The target is the CDC25-like phosphatase YCH1 from Saccharomyces cerevisiae.

Target sequence: MDSYSITNVKYLDPTELHRWMQEGHTTTLREPFQVVDVRGSDYMGGHIKDGWHYAYSRLKQDPEYLRELKHRLLEKQADGRGALNVIFHCMLSQQRGPSAAMLLLRSLDTAELSRCRLWVLRGGFSRWQSVYGDDESVTAGYLPDLWR

Starting minibinder: MTIPEMIAEVKKAFPGVSEDDEEVQLGKAWFEMIDGNPEFTPAKRERYHQMVLEEVLKALRERRR

Every structure here is predicted, and every outcome is computed from the modelled interface rather than measured.

## Mutant 1: F40N and E55I

The binder's loop residue F40 rests against target D145, and its E55, in helix 3, against target S41. What happens with F40N and E55I?

The pair is expected to reduce affinity sharply. The binder cannot be placed reliably, so there are no new contacts to read, and either mutation could be responsible. The starting design remains the running best.

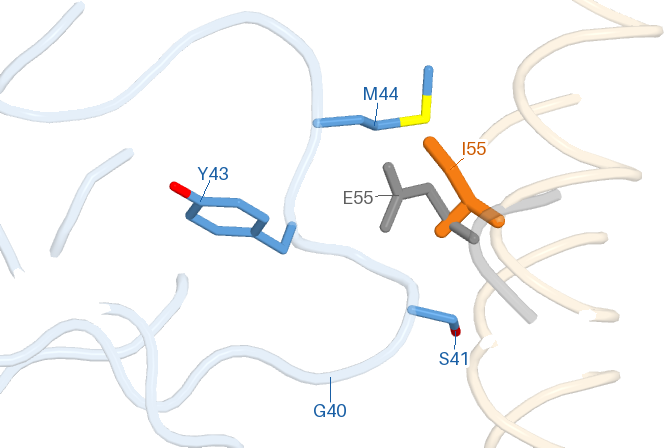
E55I near target G40, S41, Y43 and M44, with the old side chain gray, the new one orange and target residues blue. Dashes in these pictures mark polar contacts in a single prediction; the discussion ignores those that don't recur across predictions.

## Mutant 2: M51L

Binder M51, in helix 3, touches target M44. How does M51L fare?

By the model, this mutant is far less likely to bind, and no dependable arrangement of the complex emerges. Leucine is also hydrophobic, so shape may be the issue: its branched side chain may not fit where flexible methionine does.

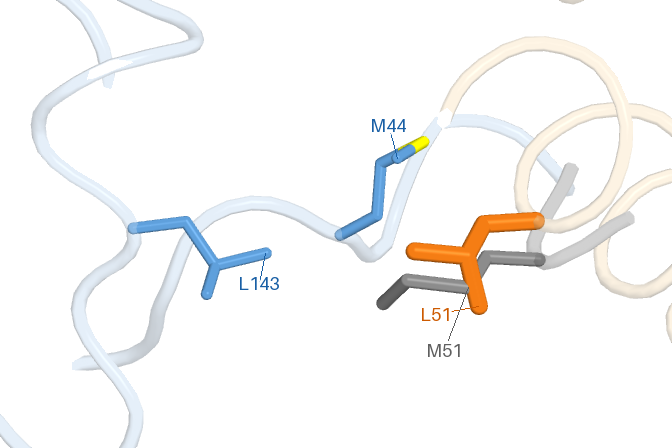
M51L with target M44 and L143.

## Mutant 3: V52F and E62D

In binder helix 3, V52 meets target M44, while the backbone of E62 hydrogen-bonds to target R58. What do V52F and E62D do?

Together they are expected to hurt. D62 keeps the backbone bond and F52 reaches target M44 and L146, but binder W30 loses contact with those same residues. The new ring may crowd W30, though its effect is not isolated.

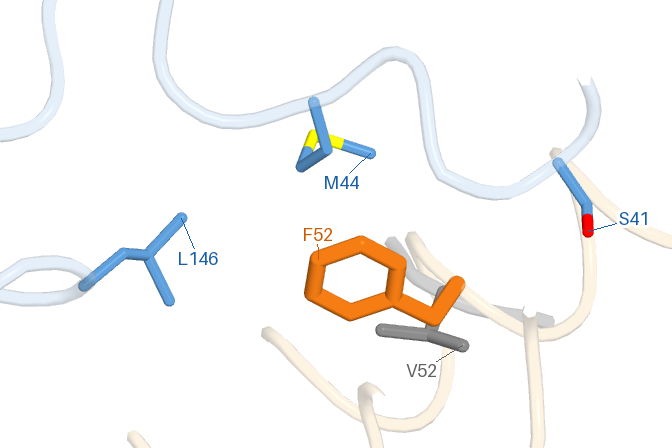
V52F with target S41, M44 and L146.

## Mutant 4: P4E

Binder P4, in helix 1, has no lasting contact with the target. Does P4E matter?

Predicted affinity is about the same, and the mutation is not kept. E4 also stays clear of the target. Contacts appear elsewhere, including binder M33 against target L146, without an evident benefit.

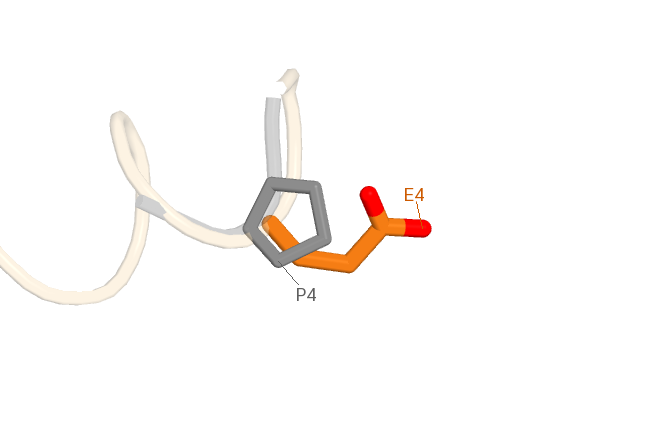
P4E, with no target residue near enough to draw.

## Mutant 5: N37K and E62D

Binder loop residue N37 only grazes target D145 and R148, and E62 bonds through its backbone to target R58. What follows from N37K with E62D?

The pair is expected to enhance affinity greatly, and both mutations enter the running best. K37 hydrogen-bonds to the backbone of target D145 and R148 and lies against L146, while binder D62 keeps its backbone bond. Lysine's length may let its amine reach backbone carbonyls as its carbon chain covers the leucine, but neither mutation is tested alone.

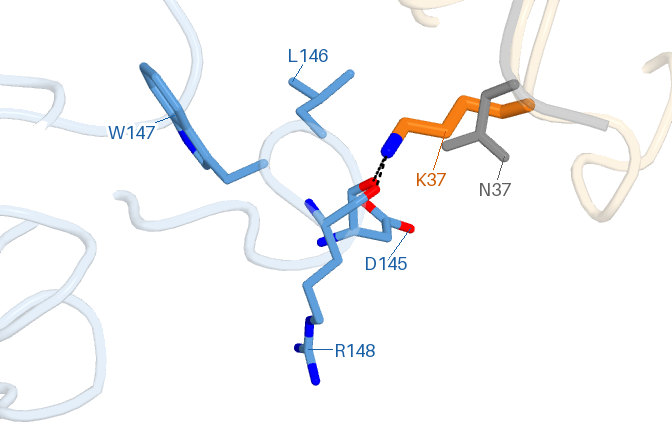
N37K with target D145, L146, W147 and R148.

## Mutant 6: I34M

In the running best, I34 of helix 2 sits against target L146. What is the effect of I34M?

Binding becomes less likely, by the model. M34 touches target M44 as well as L146, but binder Y48 leaves target M44 and binder L26 leaves target R96. The longer side chain may gain its contact at the expense of existing packing.

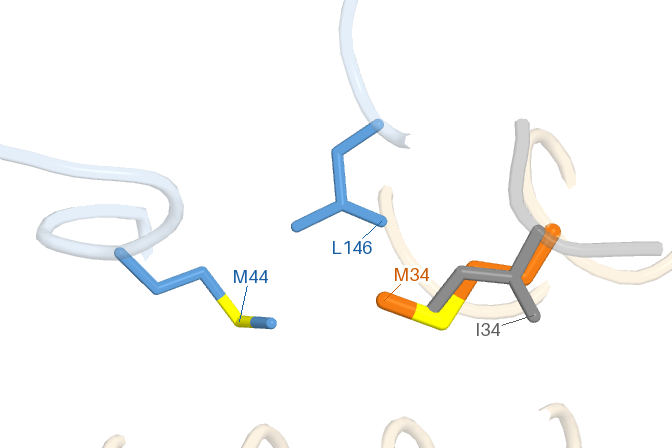
I34M with target M44 and L146.

## Mutant 7: M33W and K37R

Binder M33, in helix 2, brushes target L146. Binder K37 lies on that leucine and bonds to the backbone of target D145 and R148. How do M33W and K37R compare?

They are expected to reduce affinity. Both new residues hydrogen-bond to the target backbone, W33 at L146 and R37 at L146 and R148, while binder F40 loses its contact with L146. The added bulk may disturb nonpolar packing around this leucine.

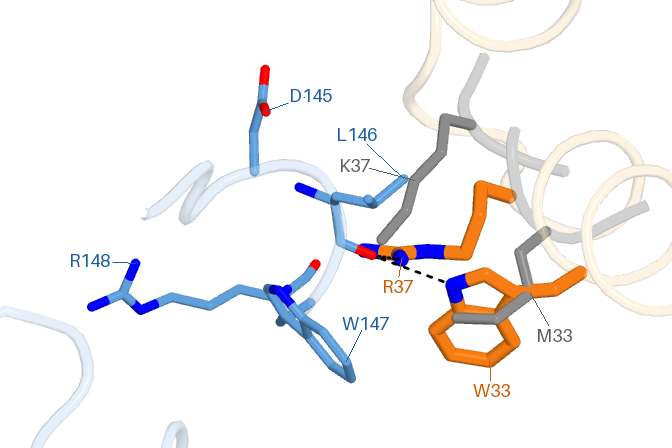
K37R and M33W with target D145, L146, W147 and R148.

## Mutant 8: E23Q and E55Q

Binder E23, in helix 2, lies against target G40 and S41 and hydrogen-bonds to S41 and S57. Binder E55 also touches S41. What if E23Q and E55Q turn both acids into amides?

The change is expected to hurt. Q55 gains a hydrogen bond to the backbone of target Y43. Q23 still bonds to target S41 but lets go of S57, and binder E22 loses its salt bridge to target K60. A carboxylate at 23 may suit the serine hydroxyls better, although this mutant cannot separate the mutations.

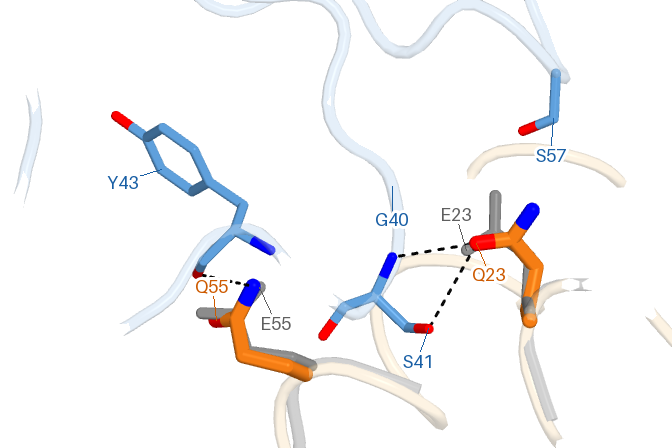
E23Q and E55Q with target G40, S41, Y43 and S57.

## Mutant 9: I34Y

Binder I34 contacts target L146. What does an aromatic ring, I34Y, do here?

A large drop in affinity is expected. Y34 still touches the leucine, but binder W30 loses target L146 and W147, and binder K37 also comes off L146. As with methionine, a longer replacement seems to displace its neighbours, and a rigid ring may be harder to accommodate.

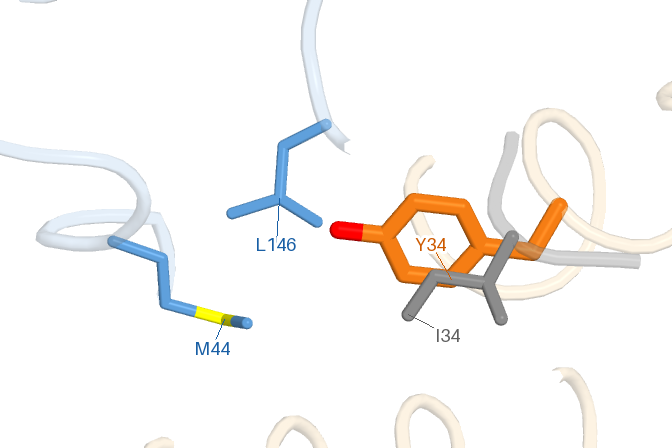
I34Y with target M44 and L146.

## Mutant 10: L26D and V52A

Binder L26, in helix 2, lies across target D42 and R96, and binder V52 meets target M44. What comes of L26D with V52A?

This mutant is much less likely to bind, by the model. D26 forms a salt bridge with target R96 but also brings its negative charge close to D42, and A52 scarcely reaches target M44. Repulsion, lost hydrophobic packing or both could outweigh the new bridge.

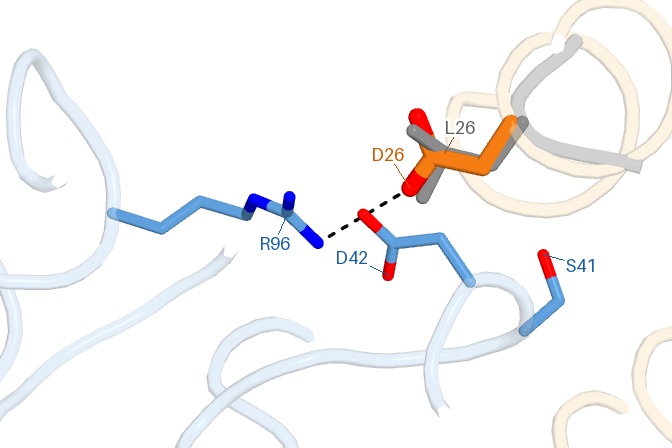
L26D with target S41, D42 and R96.

## Mutant 11: D35A and E55Q

Binder D35, in helix 2, has no consistent target partner, while E55 rests on target S41. Do D35A and E55Q shift the prediction?

Expected affinity hardly moves, so the running best stands. A35 stays off the interface. Q55 touches target S41 and M44 and bonds to the Y43 backbone, but binder K37 loses its bond to the backbone of target R148. Gains and losses may cancel.

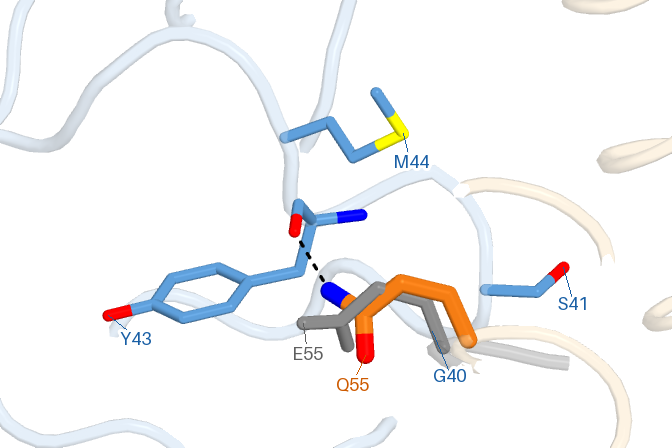
E55Q with target G40, S41, Y43 and M44.

## Mutant 12: E55Q

Binder E55 still rests on target S41. What does E55Q do alone?

It is expected to help slightly and joins the running best. Q55 keeps that contact and adds a hydrogen bond to the backbone of target Y43, plausibly because an amide can donate one where a carboxylate cannot. This also points to E23Q as the liability in mutant 8.

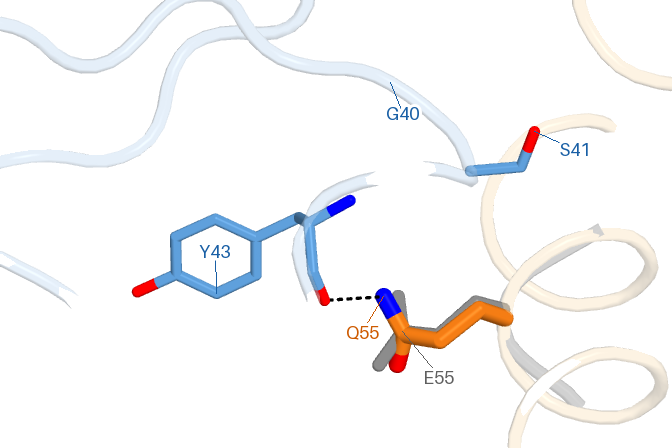
E55Q with target G40, S41 and Y43.

## Mutant 13: E23D

Binder E23 touches target G40 and hydrogen-bonds to S41 and S57. How does a shorter acid, E23D, behave?

By the model, binding is about as likely as before, and E23 stays. D23 preserves the hydrogen bonds to both serines, suggesting that the carboxylate matters more here than the length of the side chain.

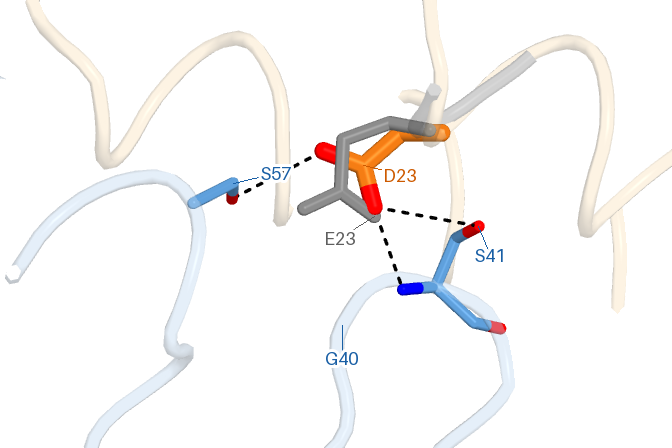
E23D with target G40, S41 and S57.

## Mutant 14: L26H

Binder L26 spans target D42 and R96. What does L26H bring?

It is expected to reduce affinity. H26 keeps target D42 but not R96, and the salt bridge from binder E22 to target K60 disappears. Taken with mutant 10, this suggests that a nonpolar side chain suits the spot despite its charged surroundings.

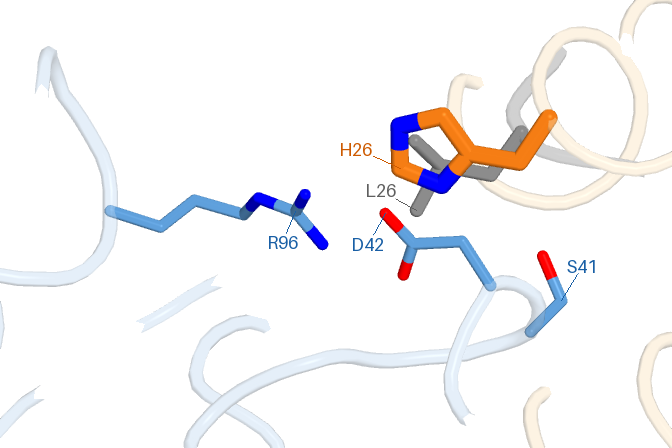
L26H with target S41, D42 and R96.

## Mutant 15: Q55E and R65Q

Binder Q55 touches target S41 and bonds to the Y43 backbone, while the binder's terminal R65 skims target D62. What happens with Q55E and R65Q?

Little change in affinity is expected, and neither is kept. E55 retains only the S41 contact, and Q65 has no regular partner. The bond to target Y43 seems to be worth little, in line with its slight effect earlier.

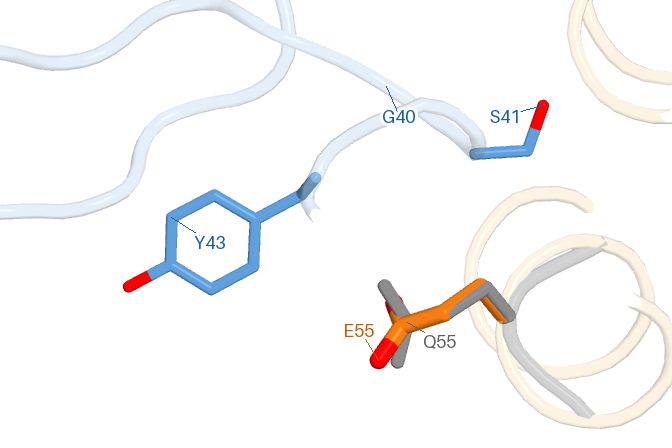
Q55E with target G40, S41 and Y43.

## Mutant 16: A8E and E39S

Binder A8, in helix 1, is off the interface, while loop residue E39 forms a salt bridge with target R148. How do A8E and E39S fare?

They are expected neither to help nor to hurt appreciably, and the running best is unchanged. Neither new residue holds a target contact. The bridge may be dispensable, or offset by a new bond from binder K37 to the backbone of target L146.

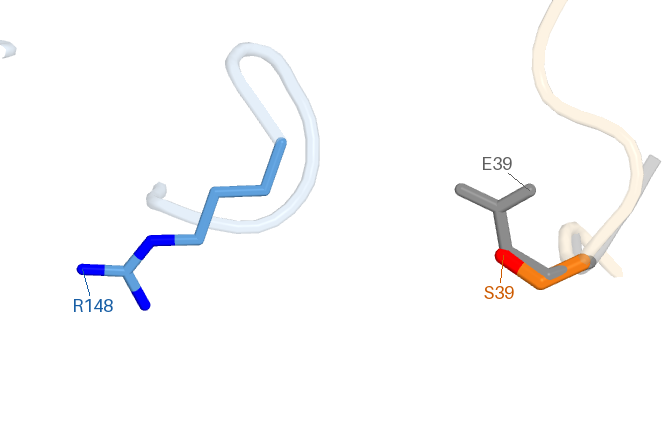
E39S with target R148.

## Mutant 17: E22Q and E23Q

In binder helix 2, E22 touches target S57 and pairs with K60, while E23 hydrogen-bonds to target S41 and S57. What if E22Q and E23Q neutralize both?

Binding is far less likely, by the model, and the binder's placement becomes too uncertain to assign contacts. Losing the salt bridge while weakening the serine hydrogen bonds is a plausible cause, consistent with the other mutants at 23.

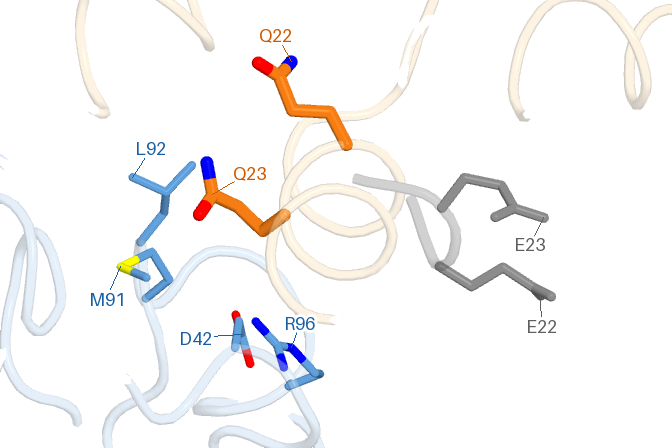
E23Q and E22Q with target D42, M91, L92 and R96, the old binder overlaid on the new pose.

## Mutant 18: D62W and R63S

Near the end of binder helix 3, D62 bonds through its backbone to target R58, and R63 lies along target S57, R58 and Q61. What do D62W and R63S do?

The pair is expected to hurt. W62 settles against target R58, Q61 and the target's own D62, while S63 makes no lasting contact. The ring may not make up for the long arginine, though either mutation could carry the cost.

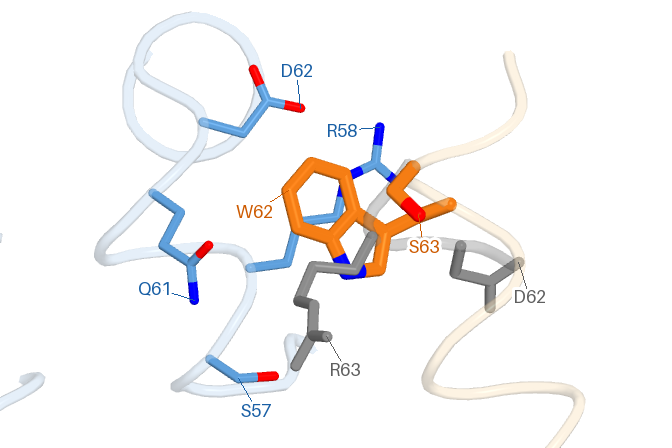
Binder D62W and R63S with target S57, R58, Q61 and D62.

## Mutant 19: W30M and Q55E

Binder W30, in helix 2, contacts target D42, M44, M91, L146 and W147 and bonds to the D42 backbone. Binder Q55 touches target S41 and bonds to the Y43 backbone. What results from W30M with Q55E?

They are expected to enhance affinity, and this mutant becomes the running best. M30 touches only target D42 and M44, and E55 gives up the Y43 bond. However, binder M33 now lies against target L146 and W147, and the backbone of binder G27 bonds to target S41. A slimmer residue at 30 may let helix 2 seat more closely, although W30M is not tested alone.

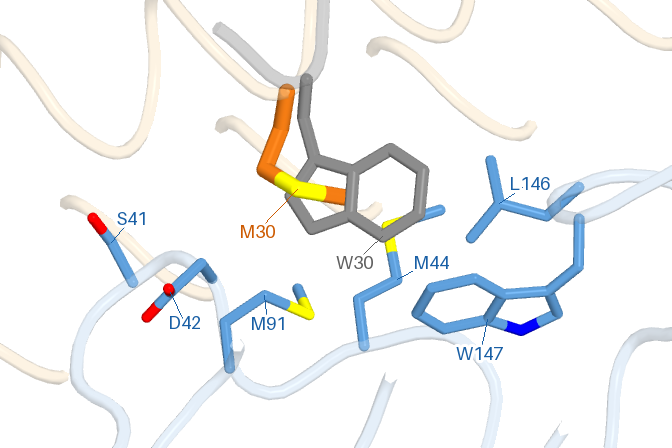
W30M with target S41, D42, M44, M91, L146 and W147.

## The overall best

Mutant 19 ranks highest. It differs from the start by W30M, N37K and E62D, with position 55 back at glutamate. Its interface is confidently predicted, and by the model it is far more likely to bind than the starting design.

Final sequence: MTIPEMIAEVKKAFPGVSEDDEEVQLGKAMFEMIDGKPEFTPAKRERYHQMVLEEVLKALRDRRR

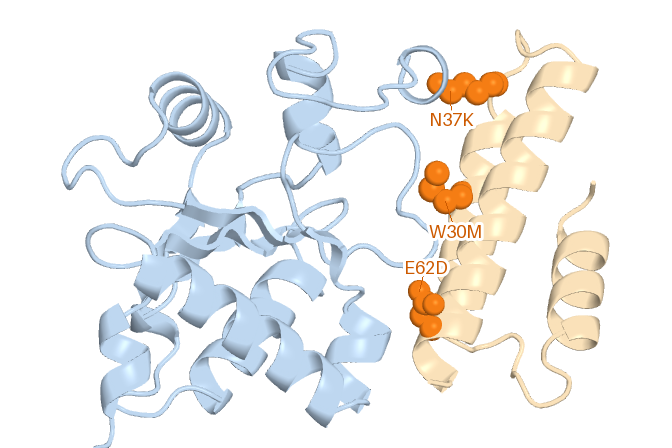
The final complex, with the target pale blue, the binder pale orange and the side chains changed by W30M, N37K and E62D as orange spheres.

## What YCH1 wants from a binder

On binder helix 2, the predictions favor acids at 22 and 23, the first facing target K60 and the second, glutamate or aspartate, bonding to target S41 and S57. They favor leucine at 26 across target D42 and R96, and isoleucine at 34 over longer residues. The best design has methionines at 30 and 33, which between them cover target M44, L146 and W147.

In the binder's loop, the favored designs have lysine at 37, reaching the backbone of the target's C-terminal residues. Binder F40, K44 and Y48 gather around target D145, and binder Y48, M51 and V52 give target M44 a hydrophobic surface. Further along helix 3, glutamate or glutamine serves at 55, the backbone at 62 bonds to target R58, and a long arginine at 63 covers target S57, R58 and Q61.

The predictions disfavor leucine at binder position 51, polar residues at 26, neutralizing the acids at 22 and 23, and extra bulk around target M44 and L146. The pairs F40N with E55I, L26D with V52A, and D62W with R63S also fare poorly, though the blame within each is unresolved. Overall, they favor side chains that leave room for their neighbours to pack over those that simply touch more of the target.